# A minibinder against bacterial phosphoribosylpyrophosphate synthetase

Target, bacterial phosphoribosylpyrophosphate synthetase: MELHAYQTVADAVRDLEKRGFTANFEMIDKKFQAAGSGRTFMSGDLKIVEHYRFEGASDPEELAVVYAIQAVDGTRGNLVDAYGAYANPDLSAFLKDVPISEP

Starting binder: SSEIKRRIFKLFRSIARDFDIDPELLNAAESKLASVSGDNPRAAWSVFQSFLNGVLREFRRREQ

Modelled complex:
């Protein structure tokens, strides 16, 4: 299996999209959904198959993470989130229930 | 409080730089965040998500 290392969030998203993770997942009003589609997902519908953390070059508080997520309906997509102190609590609570299936 | 907004401002700039987005998209997002109360972290994160959605739509459009 290939190991992936990305310099930026954009590089990770670009590569994930090339590898078929083309949906953009989002959490809005406690609903986890694929942007623009109207499809919502429960945590049991999903698994995290990759993740990549990024730290700002000049500021360690620029903490981002990119997840590659696979849904039971065949949807594959990415989720860009902030991690660390003062993270989005709705998304954090949701992701705690999402199985991790990383190689 | 104001720490959440400060962090999101920094994330906006990092993401805008990483994705080389239209400066007007960044400016609009920063203006919207500036209007959010420091006591409302959920609203601040909602603004972040809206910004990120716009960035990803523009990014995909440019990549075709």
């Amino acid at each position: 299996m290939e190991l992936h290392a990305y310099q930026t969030v954009a590089d990770a998203v670009r590569d994930l999209e090339k590898r078929g993770f083309t949906a953009n997942f989002e959490m809005i009003d406690k609903k986890f959904q694929a942007a623009g589609s109207g499809r919502t997902f429960m945590s049991g519908d999903l698994k995290i198959v990759e993740h990549y953390r990024f730290e700002g070059a000049s500021d360690p508080e620029e903490l981002a993470v990119v997840y590659a997520i696979q849904a039971v309906d065949g949807t594959r997509g990415n989720l860009v989130d902030a991690y660390g102190a003062y993270a989005n609590p709705d998304l954090s609570a949701f992701l705690k229930d999402v199985p991790i299936s990383e190689p | 409080s104001s720490e959440i907004k400060r962090r999101i401002f920094k994330l906006f700039r990092s993401i805008a730089r990483d994705f080389d987005i239209d400066p007007e998209l960044l400016n609009a997002a920063e203006s919207k965040l500036a209007s959010v109360s420091g006591d409302n972290p959920r609203a601040a994160w909602s603004v972040f998500q809206s910004f990120l959605n716009g960035v990803l739509r523009e990014f995909r459009r440019r990549e075709q």

All structures and binding effects described here were predicted by computation, and none was measured.

## The target's strands and the Y86 loop

The first candidate carried R42Q, Q49H and L52F. In the starting binder, R42 formed a salt bridge with target D90, Q49 lay against target E26 and I28, and L52 against target V80. The mutations were predicted to destabilize the complex, so the starting design remained the template. H49 and F52 kept the same partners, while Q42 reduced the salt bridge to a hydrogen bond, one possible cost.

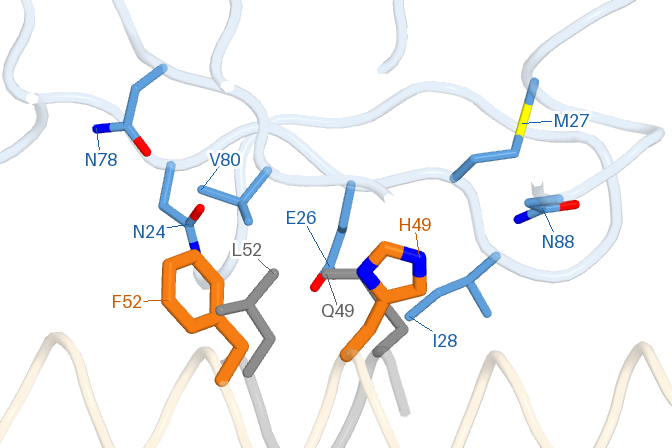
Q49H and L52F near target E26, I28 and V80, with old side chains gray, new ones orange and target residues blue. These views use one predicted model apiece and draw its polar contacts as dashes; a bond that most other predictions lack is treated as absent in the text.

I4F and N53F came next. Binder I4, in helix 1, touched target Y86, and N53, in helix 3, hydrogen-bonded to target E26. Compared with the template, the candidate showed a large gain in predicted affinity and replaced it. The binder shifted, F4 reaching target A82 as well as Y86, and F53 covering target N24, E26 and A35. Either ring may have helped by burying more surface.

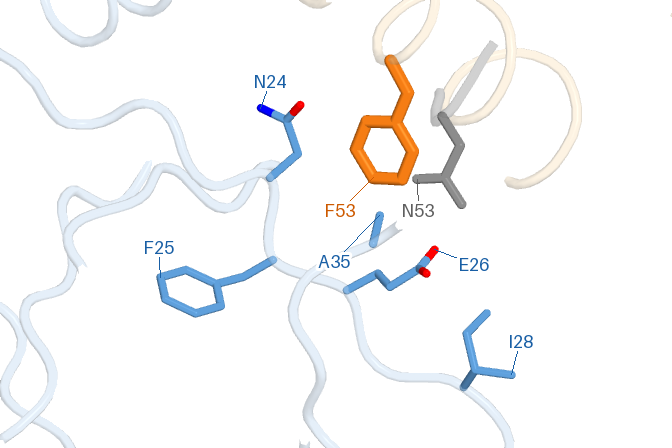
N53F near target N24, E26 and A35.

## Helix 1 against the target's helix

K10R, I15F and D18V were added together. Binder K10 now had no stable partner, I15 touched target A10, and D18 sat by target A10, D11 and R14. In the model, the mutations left the binder better at binding, and all were carried forward. R10 hydrogen-bonded to the target's P60 backbone, F15 spanned target V9, A10 and V13, and V18 rested on target A10, D11 and R14. Broader nonpolar contact and relief of the repulsion between D18 and target D11 were plausible contributors.

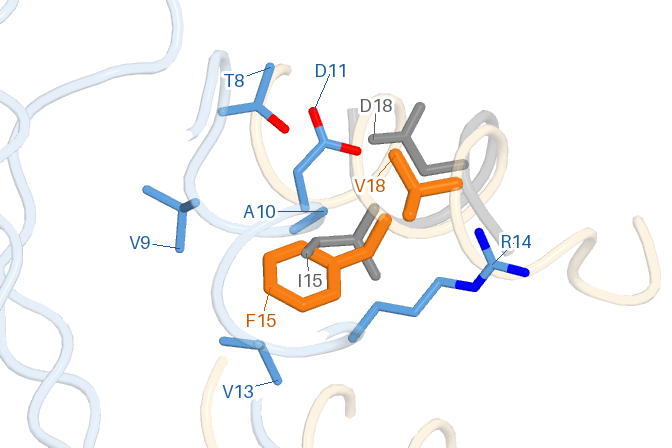
D18V and I15F near target V9, A10, D11, V13 and R14.

The following candidate paired S14D with F15I. Binder S14 hydrogen-bonded to target E61, and F15 covered target V9, A10 and V13. Predicted binding moved in neither direction, and the template stayed. D14 lay against target T8, and I15 reached only target A10. The lost contacts did not explain the neutral result, but it suggested that F15 was not essential.

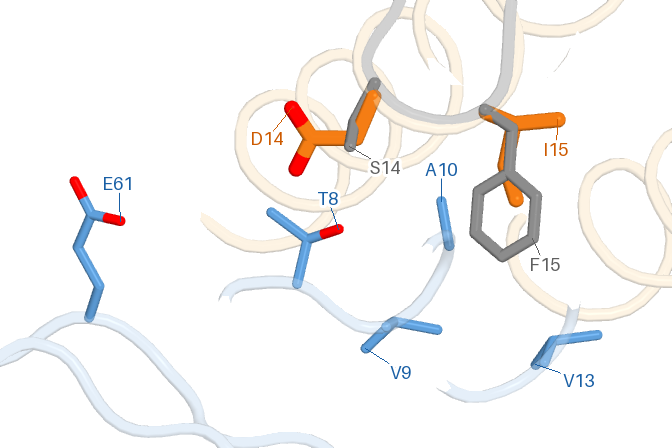
S14D and F15I near target T8, V9, A10, V13 and E61.

## The acidic loop and its surroundings

S1M was combined with the reversion F53N. Binder S1 grazed target Y86, while F53 lay over target N24, E26 and A35. According to the model, the pair likely enhanced binding, and this candidate became the template. M1 found no lasting partner and N53 only brushed the target, but binder R6 and R10 gained salt bridges to target E61 and D59, respectively. Those distant pairings may explain the gain, and the ring at 53 appeared dispensable.

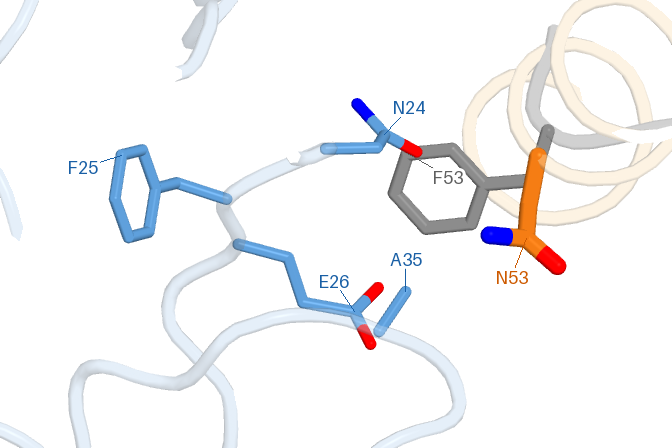
F53N near target N24, E26 and A35.

Next came R7S, R17Q and F19Y. Binder R7 lay along target E61 and L63, R17 skimmed target T8, and F19 touched target V13 and R14. The modelled complex was destabilized, and the mutations were dropped. Y19 gained a hydrogen bond to target E17 but left V13, S7 and Q17 had no persistent contacts, and the R6 and R10 salt bridges disappeared. Removing positive charge probably suited this acidic surface poorly.

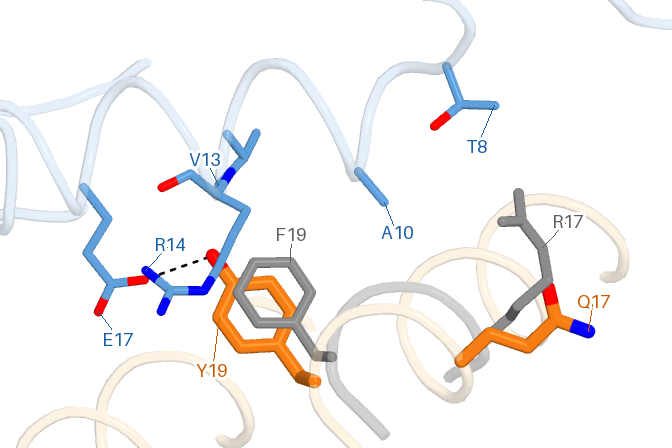
F19Y and R17Q near target T8, V13, R14 and E17.

E3P and L11A changed binder E3, which had no regular partner, and L11, which nestled against target V9 and E62. Relative to the template, the candidate lost predicted affinity and was set aside. Neither new residue held a contact. Alanine was probably too short to fill the leucine's place, though proline may also have disturbed the start of the helix.

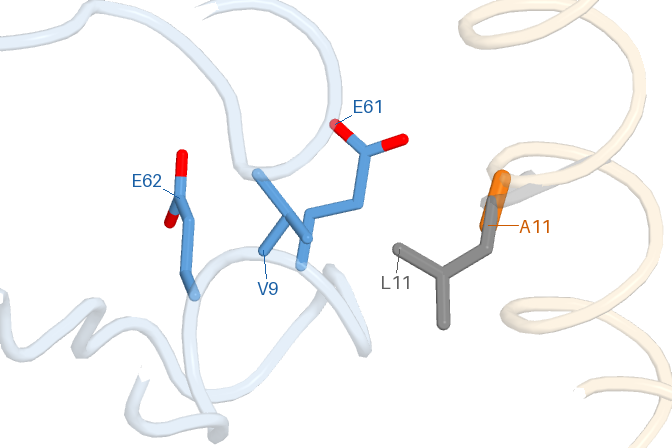
L11A near target V9, E61 and E62.

V18S and I21A followed. Binder V18 touched target A10, D11 and R14, whereas I21, in a loop, made no sustained contact. The modelled binder appeared no better or worse at binding, so the template was kept. A21 stayed free, and S18 hydrogen-bonded to target D11 and, through its backbone, to R14. These bonds may have offset the lost nonpolar contact.

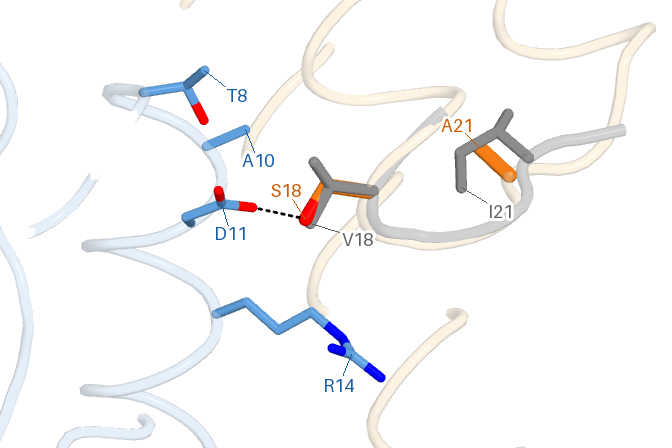
V18S and I21A near target T8, A10, D11 and R14.

## The nonpolar face of helix 3 and its neighbors

F48D and L56V altered binder F48, which rested on target V80, and L56, which met target V13 and N24. Predicted binding went sharply downward, and the template stood. No reliable bound arrangement emerged, so new contacts could not be assigned. A charge beside valine and a shorter, β-branched residue within a helix were both plausible liabilities.

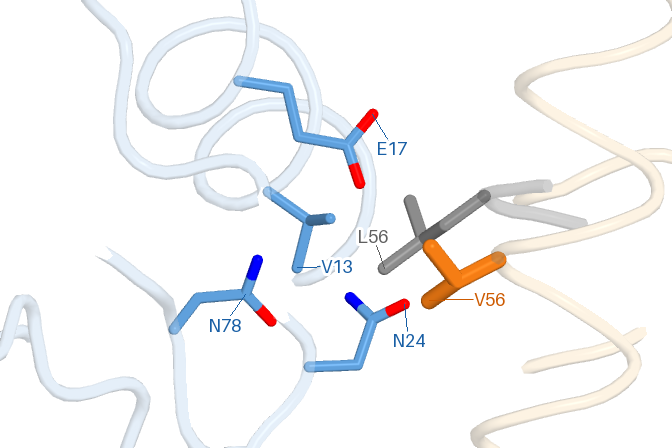
L56V near target V13, E17 and N24.

Another candidate carried W45F and N53L. Binder W45 lay across target V80, D81 and A82, and N53 lightly touched target N24 and A35. The model indicated that the pair likely diminished binding greatly, and neither was kept. F45 retained the same partners and L53 made fuller contact, yet the R6 and R10 salt bridges vanished. The smaller ring may have seated the binder less well, although its effect was not isolated.

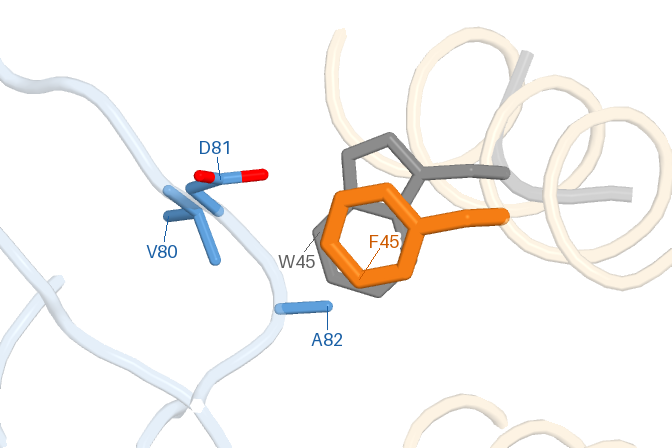
W45F near target V80, D81 and A82.

R10L, F15M and Q49K were then combined. Binder R10 paired with target D59, F15 covered target V9, A10 and V13, and Q49 grazed target N24, F25, E26 and V80. The mutations were predicted to destabilize the complex severely and were discarded. K49 hydrogen-bonded to the target's V80 backbone, but L10 scarcely reached the acidic loop and M15 touched only target A10. Since I15 had been tolerated with similarly reduced contact, the lost arginine was the likelier cause.

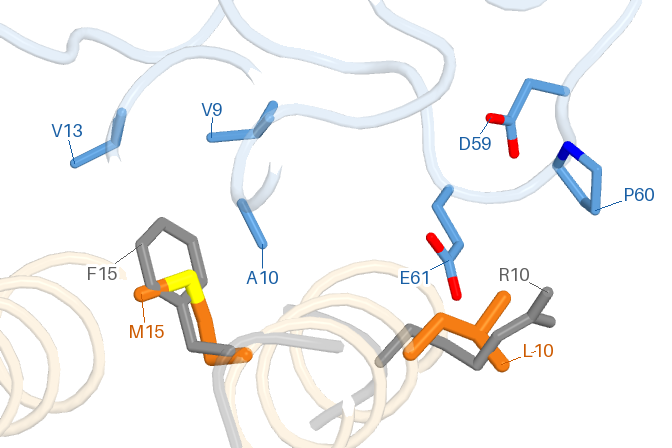
F15M and R10L near target V9, A10, V13, D59 and E61.

F19E and W45I replaced binder F19, set against target V13 and R14, and W45, set against target V80, D81 and A82. Beside the template, which stayed, the candidate showed a large loss of predicted affinity. The model could not place it with confidence. Removing large rings from both helices probably stripped away too much nonpolar surface.

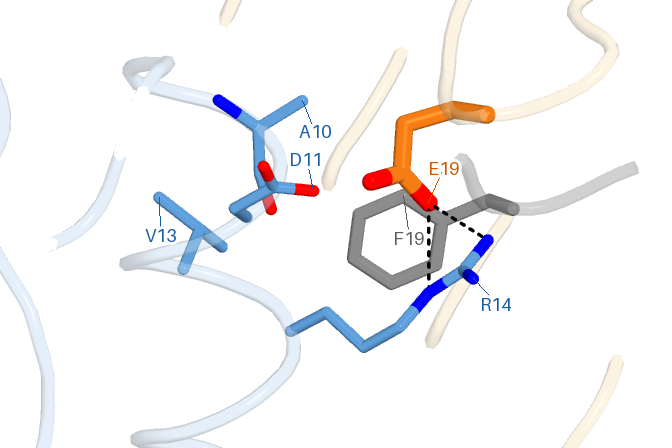
F19E near target A10, D11, V13 and R14.

The next set was F4Y, V18W and L52H. Binder F4 contacted target A82 and Y86, V18 target A10, D11 and R14, and L52 target N24 and V80. In the model, the binder appeared far worse at binding, and the set was abandoned. Its position on the target was uncertain. Crowding by tryptophan or added polarity at 4 and 52 could have been responsible.

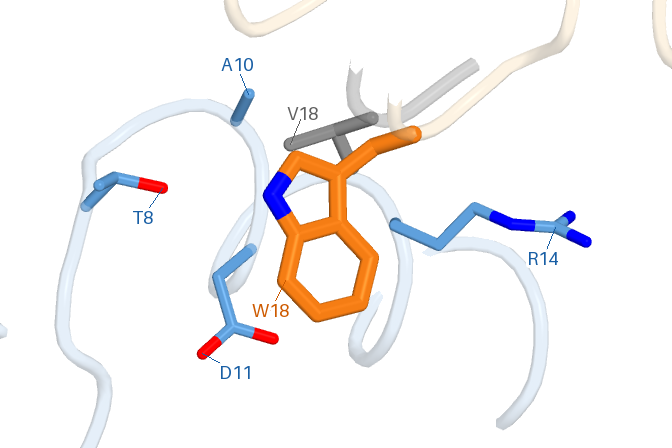
V18W near target T8, A10, D11 and R14.

## The edges of the interface

R6A, R7K and V18L were tried together. Binder R6 formed a salt bridge with target E61, R7 lay along target E61 and L63, and V18 sat on the target's helix. The predicted direction of binding was downward, leaving the template in place. L18 kept the valine's partners, but A6 lost contact, K7 only skimmed the loop, and R10 parted from target D59. Weaker charge pairing was a likely contributor.

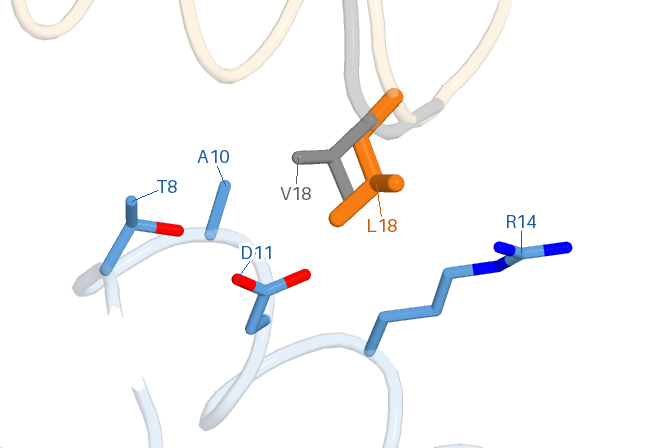
V18L near target A10, D11 and R14.

V18L was also paired with R60H. Binder V18 met target A10, D11 and R14, and R60 hydrogen-bonded to the target's T22 backbone. The prediction was that these likely diminished binding, so neither was retained. L18 again kept those contacts, while H60 touched T22 without the hydrogen bond. That loss may have mattered, though a cost from leucine could not be excluded.

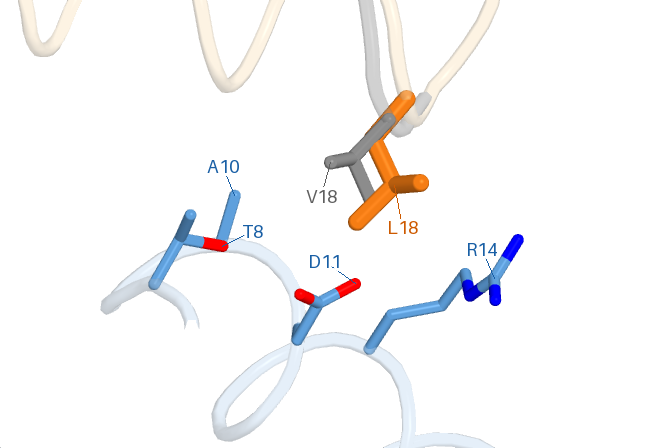
V18L beside target T8, A10, D11 and R14.

F4R and F59N changed binder F4, against target A82 and Y86, and F59, against target E17 and K18. The modelled complex was strongly destabilized, and the template was unchanged. R4 touched target A85 and Y86 but left A82, and N59 hydrogen-bonded to target E17. Polar contacts apparently could not replace the surface the rings had buried.

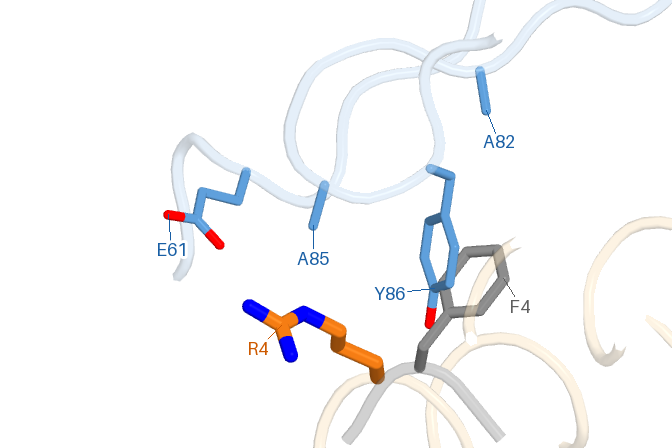
F4R near target A82, A85 and Y86.

## What the target favors

The best design was the template established by S1M and F53N. It differed from the start by S1M, I4F, K10R, I15F and D18V, and was predicted to bind far better, with a confidently modelled interface.

Final binder: MSEFKRRIFRLFRSFARVFDIDPELLNAAESKLASVSGDNPRAAWSVFQSFLNGVLREFRRREQ

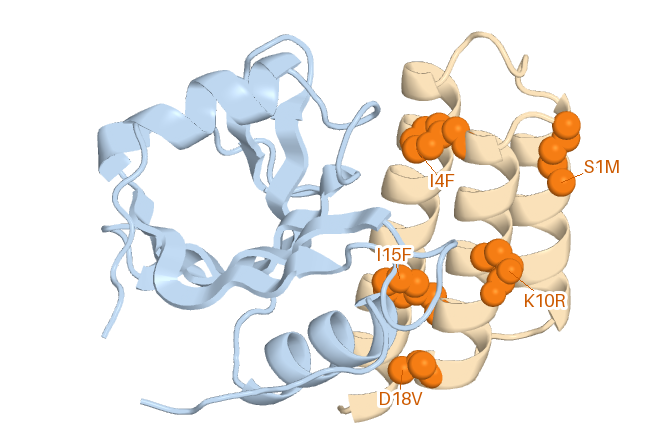
The final complex, with the target pale blue, the binder pale orange and side chains that differ from the start as orange spheres.

The predictions favored large nonpolar side chains on both binding helices, although mutations always came in groups, so individual roles remain inferences. In helix 1, F4 met target A82 and Y86, while L11, F15 and F19 covered the patch around target V9 and V13. In helix 3, W45, F48 and L52 surrounded target V80, and L56 and F59 lay against the target's helix. Arginines at binder positions 6, 7 and 10 suited the acidic loop bearing D59 and E61, and R60 reached the target's T22 backbone.

Binder position 18 appeared to suit a small, uncharged residue, valine or serine, while 15 tolerated isoleucine and 53 needed no ring. The predictions argued against removing the loop-facing arginines, shrinking W45 or L11, enlarging V18, or putting charged or polar groups in place of F4, F19, F48 and F59.